# Shaping a nanobody against an archaeal PC4-domain protein

The target is an archaeal protein containing a transcriptional coactivator p15 (PC4) C-terminal domain.

Target sequence: MANRPIKKFKSGSLEAAIWFNERENNGEIVGFKTVSLKKSWKDKEKDVWRNETLNIRKQDIAKLLVILNKVQEELLLNKEDNENE

Starting nanobody: QVQLQESGGGLVQAGGSLRLSCAASGRTDSIEFMGWFRQAPGKEREFVATIIWSDGDTYYTDSVKGRFTISRDNAKNTVYLQMNSLKPDDTAVYYCAALVEDEENEDEWIYYYYWGQGTQVTVSS

Co-folded model of the target and the binder:
């Protein structure tokens, strides 16, 4: 029952996965979810697939959305000289 | 606090059918999954079937695929297990389970199991 993702979301080389796991606490089984974000690429020189994975905590979801949006705004706005809006 | 009440167990001959019901009451707004586990004498409790409460997706252990069907009635907070083509190996106490999120935990997605009292299913050869 444990050790497989219950949901995956992919966009190109990026994949976010939600995992469900269980642990024993004082004779009771407690469930918990974890989130991973994986980026994959093919190493051309060695002809193998590589990846990096970031494990994301519950409180980090909103923080990541905010900081990544700020990065995108910074990079986009620095390249455009017209702020029509 | 979620309370679960099972019904529908009994004695049936191999090849027969039974339908189990489980009604949930109490604080049901945080239910993530409901499902069924079973425990035969001298064995560990094993997963049978589950239904995701929000979208209705279902999952089954391999030994019951094609024979058992889990379904739900959202209006009554009730889950059902239709058991067809029963085999003696299906003999067990069947427990309804609900997995409920602790929505107050800010650091982790934490879930607790709530269990019914169990209903006996006996399949004679």
């Amino acid at each position: 029952m444990a050790n497989r993702p219950i949901k995956k979301f992919k966009s190109g080389s990026l994949e976010a996965a939600i995992w469900f796991n269980e642990r024993e606490n004082n004779g009771e089984i407690v469930g918990f979810k974890t989130v991973s974000l994986k980026k994959s690429w093919k190493d051309k020189e060695k002809d193998v697939w590589r990846n990096e994975t970031l494990n994301i905590r519950k409180q980090d979801i909103a923080k990541l959305l905010v900081i990544l949006n700020k990065v995108q705004e910074e990079l986009l706005l620095n390249k455009e000289d017209n702020e029509n809006e | 606090q979620v309370q679960l009440q099972e019904s529908g167990g009994g004695l049936v001959q191999a090849g027969g059918s039974l339908r189990l019901s489980c009604a949930a009451s109490g604080r049901t707004d945080s239910i993530e999954f409901m499902g069924w586990f079973r425990q035969a004498p001298g064995k560990e409790r094993e997963f049978v079937a589950t239904i995701i409460w929000s979208d209705g997706d279902t999952y089954y252990t391999d030994s019951v695929k094609g024979r058992f069907t889990i379904s739900r009635d959202n209006a009554k907070n009730t889950v059902y297990l239709q058991m067809n083509s029963l085999k003696p190996d299906d003999t067990a106490v069947y427990y309804c389970a609900a997995l409920v999120e602790d929505e107050e935990n800010e650091d982790e997605w934490i879930y607790y199991y709530y269990w019914g009292q169990g209903t006996q299913v006996t399949v004679s050869s």

The site spans target strand residues I6, K7, F20, E22, R23, I29 to K33 and V35, loop residues M1 to P5, I56 and R57, and helix residues K58, Q59 and I61. Numbering runs sequentially along each chain, not by an antibody scheme.

The starting nanobody engages mainly through CDR3. Each mutant is built on, and compared with, the incumbent, the best design so far. All structures and binding changes here are computed, not measured in a lab.

## Y59R, N105P and D107P

Binder Y59 has no stable contact, N105 makes a backbone hydrogen bond to target K58, and D107 grazes target K58 and Q59. What would you predict for binding after these substitutions?

Result: A large predicted decline, with no reliable placement on the target. Two prolines may distort CDR3, though their effect cannot be separated from the arginine's.

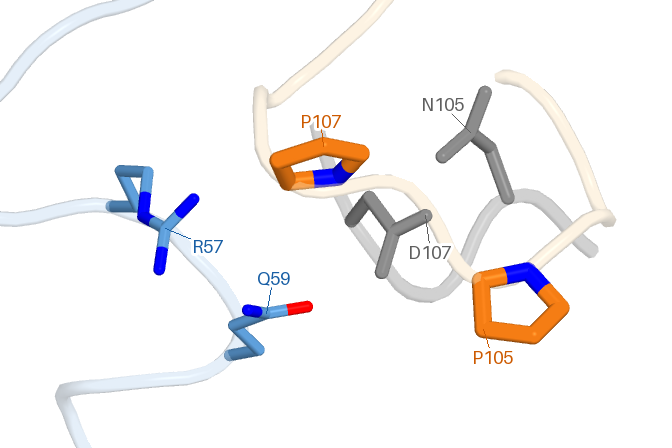
N105P and D107P near target R57 and Q59, with old side chains gray, new ones orange and target residues blue. Here and below, any dashes link polar atoms that lie close in one sampled model; a bond that most other predictions lack is treated as absent in the text.

## Y111F

In CDR3, Y111 pairs backbones with target G31, rests against G31 and K33, and hydrogen-bonds to that lysine. How does phenylalanine fare against the incumbent?

Result: It is predicted to fare better and is carried forward. F111 keeps the backbone pairing and packing and adds target F32, while binder I110 settles against target V30. This spot probably favors a nonpolar ring over the hydroxyl's hydrogen bond.

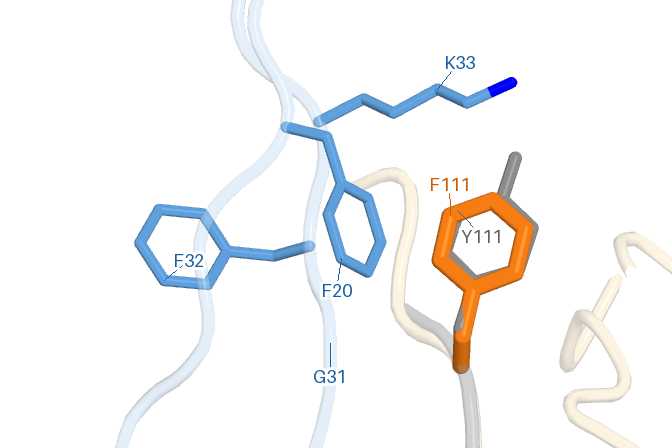
Y111F with target F20, G31, F32 and K33.

## F33Y, T50I and L99I

Binder F33 (CDR1) and T50 (CDR2) lack stable contacts, and L99 (CDR3) leans on target F20. Imagine making all three substitutions: how would modelled affinity compare?

Result: Predicted affinity is lower. Y33 reaches target F20 and binder D55 pairs with target K7, but I50 finds no partner, I99 only skims F20, and binder I110 leaves target V30. The lost packing may outweigh the gains.

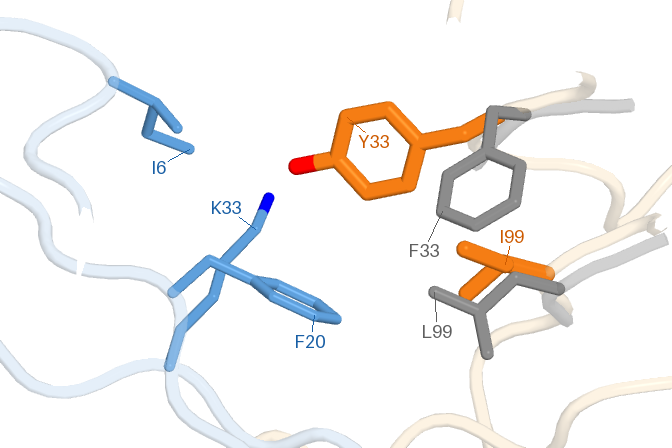
F33Y and L99I with target I6, F20 and K33.

## I110S and F111T

Binder I110 sits against target V30, and F111 lies along target G31 to K33. You need a binder at least as good as the incumbent; does this mutant clear that bar?

Result: No, it is predicted to fall far short, without a credible docking. Small polar side chains probably cannot cover this strand.

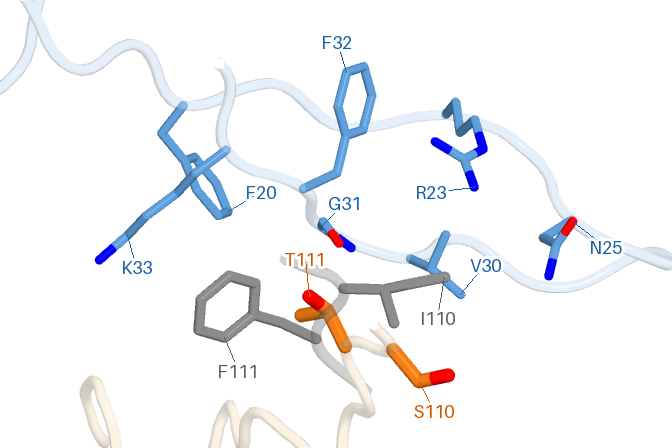
I110S and F111T, overlaid on the earlier design's pose, with target V30 to K33.

## I52D and L99I

In CDR2, I52 has no lasting contact, while binder L99 touches target F20. Would you regret ordering this pair?

Result: No, predicted binding improves, and both are kept. Binder D52, D55 and D57 all form salt bridges with target K7, and binder I99 and F33 press against target F20, although binder E101 loses its bridge to target K58. An acidic cluster around the lysine plausibly helps, but neither substitution is tested alone.

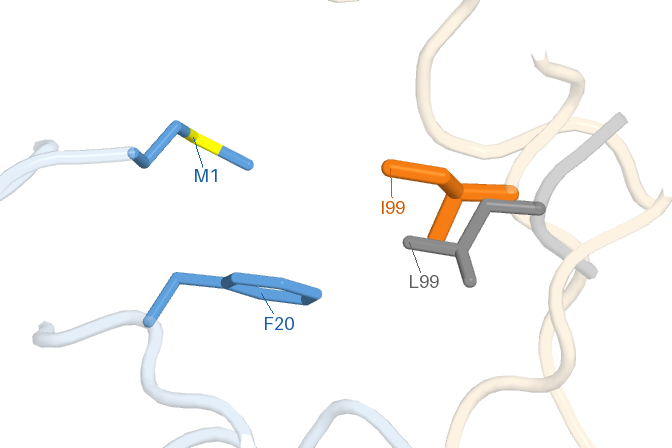
L99I with target M1 and F20.

## F33A and I110Q

Binder F33 now contacts target M1 and F20, while I110 brushes target R23 and V30 to F32. If you tried these substitutions, what would you anticipate?

Result: A large decline in predicted binding. The nanobody shifts: Q110 meets target V30, A33 merely grazes target R4, and binder I99 leaves target F20. Losing the ring may undermine the hydrophobic patch, with glutamine possibly adding to the cost.

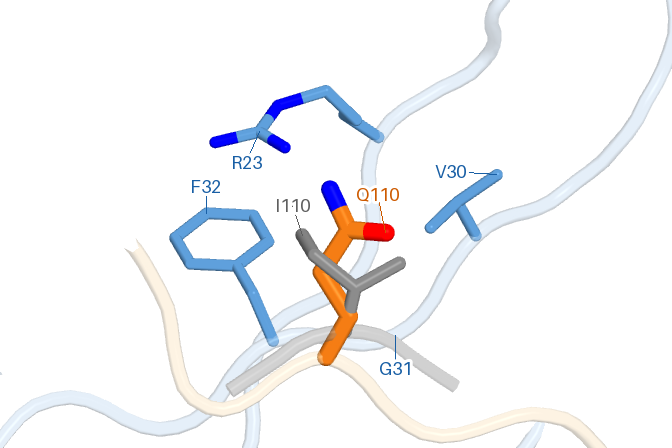
I110Q with target R23 and V30 to F32.

## F33Y, T50I and E101Y

Binder F33 rests on target M1 and F20, T50 skims target M1, and E101 skims target K58. How does this mutant fare?

Result: Better, by prediction, and it becomes the incumbent. Y33 contacts target P5, F20 and K33, hydrogen-bonding to the last. I50 covers target M1 and P5, and Y101 hydrogen-bonds to target K58. Binder Y59 moves from target I6 and K7 to P5, while framework Y60 and D62 bond to target N3.

F33Y and T50I belonged to a losing mutant earlier, so their value may depend on binder D52 or Y101.

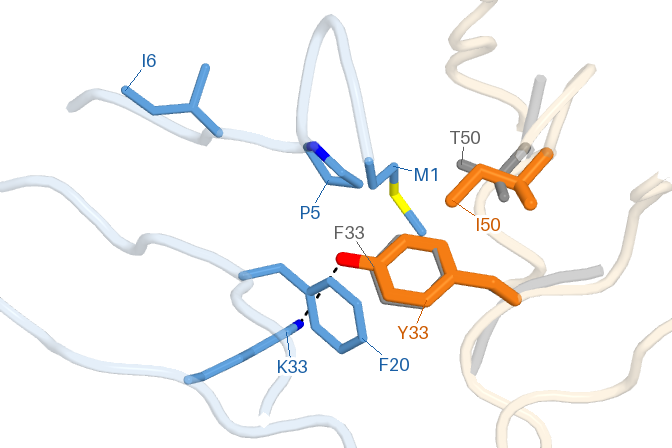
F33Y and T50I with target M1, P5, F20 and K33.

## I99Y, F111Y and Y113E

All three original binder residues touch target F20. F111 also lines target G31 to K33, and Y113 contacts target I29 and hydrogen-bonds to target E22. How would this mutant's computed affinity compare?

Result: Predicted affinity is far lower, and no dependable complex emerges. E113 may repel target E22, Y99 may crowd target F20, and Y111 reverses an earlier gain.

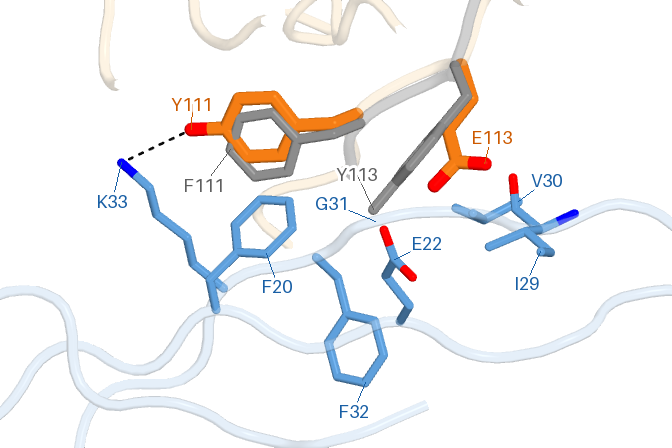
F111Y and Y113E with target F20, E22, I29 and K33.

## E106W

In CDR3, E106 only brushes target K58 and Q59. Does tryptophan at least match the incumbent?

Result: No, the prediction falls short. W106 lies against target Q59 and binder Y59 bonds to target K7, but binder E32 loses its packing against target K33. A bulky ring at the polar rim may bury too little to repay the lost charge.

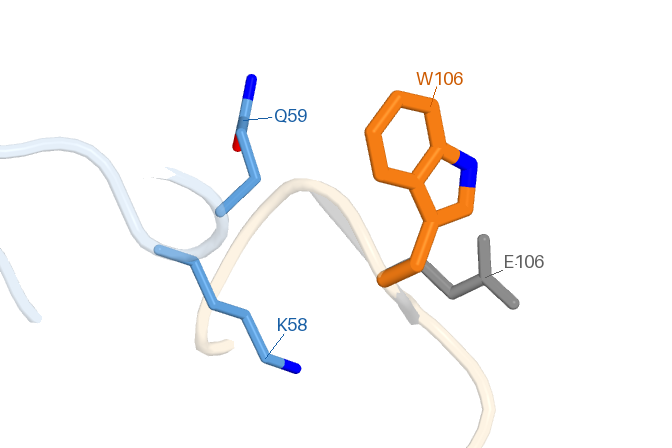
E106W with target K58 and Q59.

## E108D and W109Q

Binder E108 makes a salt bridge with target R23 and a backbone hydrogen bond to target K58. W109 pairs backbones with target K33 and nestles among target K33, V35, R57, K58 and I61. Is this an order you would regret?

Result: Probably; predicted binding gets much worse, and the placement is uncertain. Glutamine likely cannot fill the tryptophan's space, and the shorter aspartate may not reach the arginine.

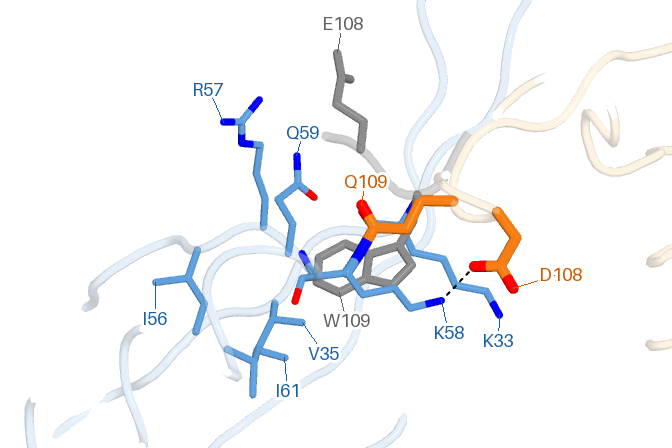
E108D and W109Q with target K33, V35, K58 and I61.

## D55E and E108M

Binder D55 pairs with target K7, and E108 engages target R23 and K58. What outcome would you expect from these substitutions?

Result: A decline in modelled binding. E55 keeps its salt bridge, while M108 trades the glutamate's polar contacts for target F32. Binder E32 loses packing against target K33, as do binder Y33 and I50 against target P5. The missing bridge to target R23 is a plausible cause, though not isolated.

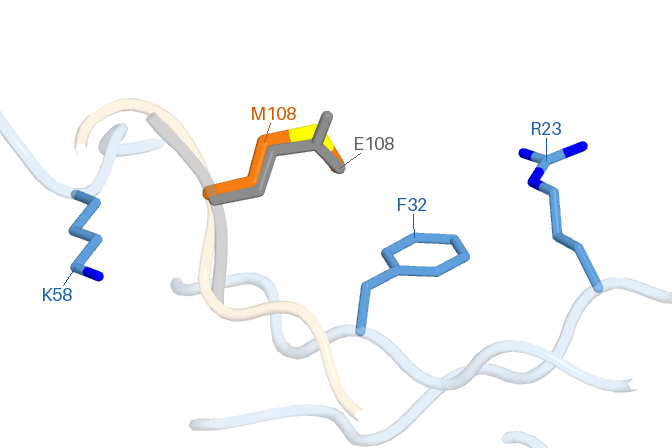
E108M with target R23, F32 and K58.

## Y101E and Y113D

Binder Y101 hydrogen-bonds to target K58, and Y113 lies across target F20, E22 and I29. How does the doubly acidic mutant fare?

Result: Far worse in the prediction, with no convincing bound arrangement. Earlier designs tolerate E101, so suspicion falls on D113, which removes a ring and would put negative charge beside target E22.

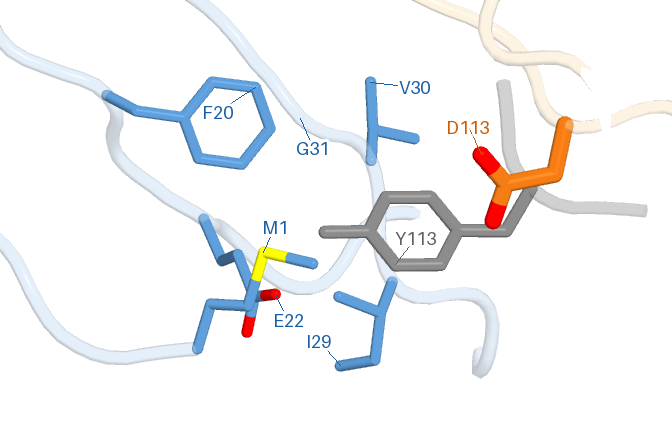
Y113D with target F20, E22 and I29.

## D107G

Binder D107 makes only glancing contact with target K58 and Q59. Imagine changing just this residue: where would computed affinity land?

Result: Predicted affinity is lower than the incumbent's. G107 still grazes target K58, and binder Y59 gains target I6 and K7, but packing around target P5 and K33 thins. Glycine may loosen CDR3 or remove a useful attraction to the nearby lysine.

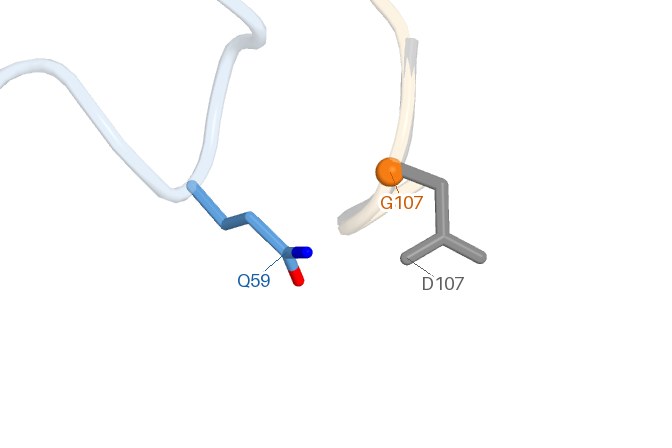
D107G with target Q59.

## I110N

Binder I110 lightly touches target R23 and V30 to F32. Does asparagine clear the bar set by the incumbent?

Result: No, it is predicted to miss by a wide margin. N110 skims target G31 and F32, and some packing at target P5 and K33 disappears. The local contacts hardly explain so large a drop; perhaps the branched, nonpolar isoleucine steadies the extended backbone between binder W109 and F111.

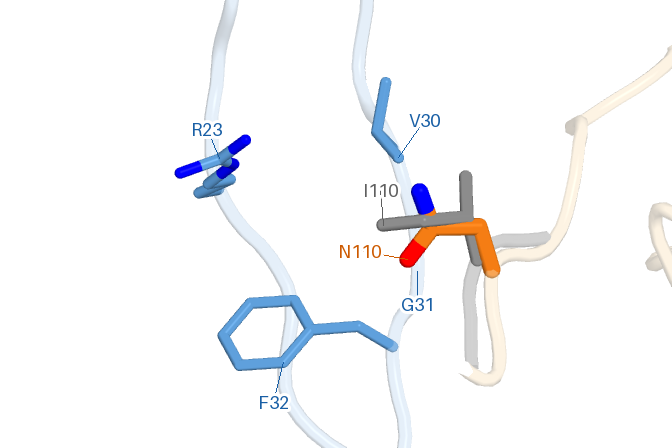
I110N with target R23 and V30 to F32.

## D57Y, Y101L and Y113I

Binder D57 pairs with target K7, Y101 bonds to target K58, and Y113 covers target F20, E22 and I29. Would ordering this mutant bring regret?

Result: Probably; computed binding is much worse, with no trustworthy docking. Each substitution removes a salt bridge or hydrogen bond, and the losses may add up.

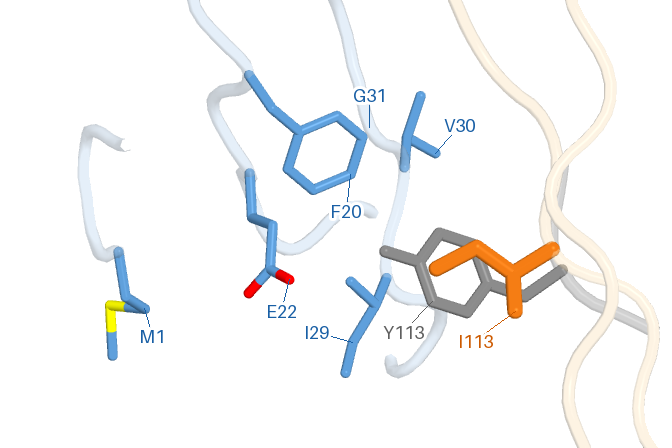
Y113I with target F20, E22 and I29.

## Y33Q and F111N

Both binder rings contact target F20 and K33, with Y33 also reaching target P5 and F111 lining target G31 and F32. What would you anticipate from two amides?

Result: A steep predicted decline, leaving the complex poorly defined. Amides can hydrogen-bond, but they probably cannot replace the broad nonpolar faces around target F20.

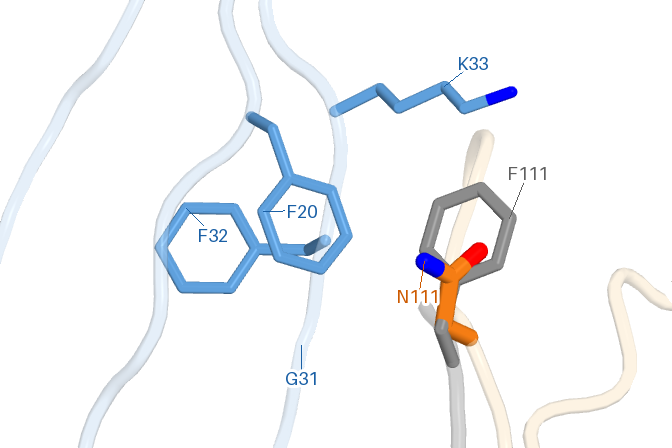
F111N with target F20 and G31 to K33.

## Y33T, Y59S and Y101K

Binder Y33 meets target P5, F20 and K33, Y59 rests on target P5, and Y101 bonds to target K58. How does the nanobody fare without these tyrosines?

Result: It is predicted to fare much worse. None of the replacements holds a contact, and binder F47 and I50 release target M1. Threonine and serine are likely too short, and K101 may be repelled by target K58.

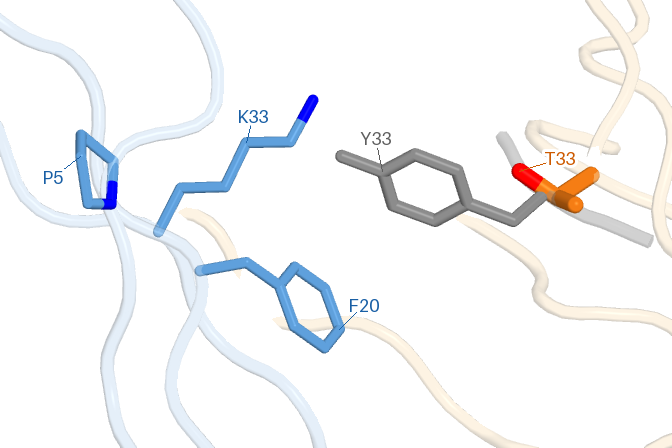
Y33T with target P5, F20 and K33.

## I110H

Binder I110 sits just within reach of target R23 and V30 to F32. With histidine as the only difference, how would modelled affinity compare?

Result: Predicted affinity is lower, though the drop is smaller than with asparagine. H110 leans on target V30, but packing at target P5 and K33 thins, and binder K65 nears the like-charged target R4. The ring may only partly replace isoleucine's nonpolar bulk.

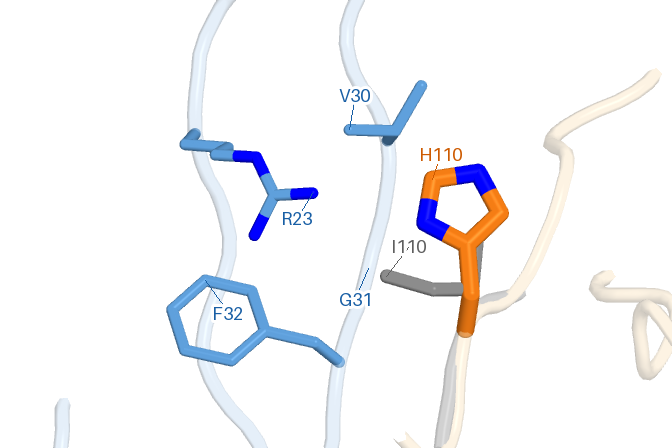
I110H with target R23 and V30 to F32.

## D52L, Y59R and Y101F

Binder D52 pairs with target K7, Y59 lies on target P5, and Y101 hydrogen-bonds to target K58. Is this mutant at least the incumbent's equal?

Result: No, its prediction falls far short. R59 bonds to the backbone of target P5 and I6 and rests against the latter, but L52 has no partner and F101 only grazes target K58. The new contacts apparently cannot repay those lost at the two lysines.

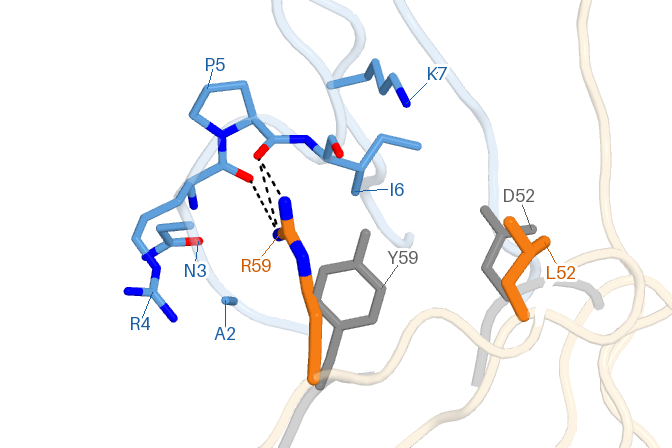
D52L and Y59R with target P5, I6 and K7.

## The resulting design

The best design carries F33Y, T50I, I52D, L99I, E101Y and Y111F. It is predicted to bind far better than the starting nanobody, with a confidently modelled interface.

Final sequence: QVQLQESGGGLVQAGGSLRLSCAASGRTDSIEYMGWFRQAPGKEREFVAIIDWSDGDTYYTDSVKGRFTISRDNAKNTVYLQMNSLKPDDTAVYYCAAIVYDEENEDEWIFYYYWGQGTQVTVSS

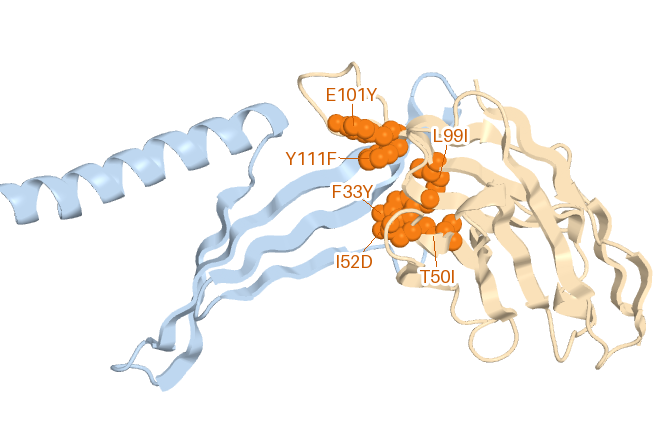
The final complex, with the target pale blue, the binder pale orange and side chains that differ from the start as orange spheres.

## What this target wants

The predictions favor a CDR3 that pairs backbones with target G31 and K33, carrying tryptophan at binder position 109, isoleucine at 110 and phenylalanine at 111. Around target F20 they favor aromatic and nonpolar side chains: binder Y33, I99, F111 and Y113. Binder F37, F47, I50 and Y59 extend that cover over the target's N-terminal loop.

The target's charged residues are best met by complementary partners: binder D52, D55 and D57 for target K7, binder E108 for target R23, and binder E32 for target K33. Binder Y101 and Y113 supply hydrogen bonds to target K58 and E22, respectively.

The predictions disfavor shrinking the interface aromatics, placing an acid at binder position 113, and putting prolines, glycine or tryptophan where tried in binder positions 105 to 107. Many of these preferences rest on combined substitutions, so the firmest concern positions 106, 107, 110 and 111, each changed alone. The first three of those show that a residue with little target contact can still be costly to replace.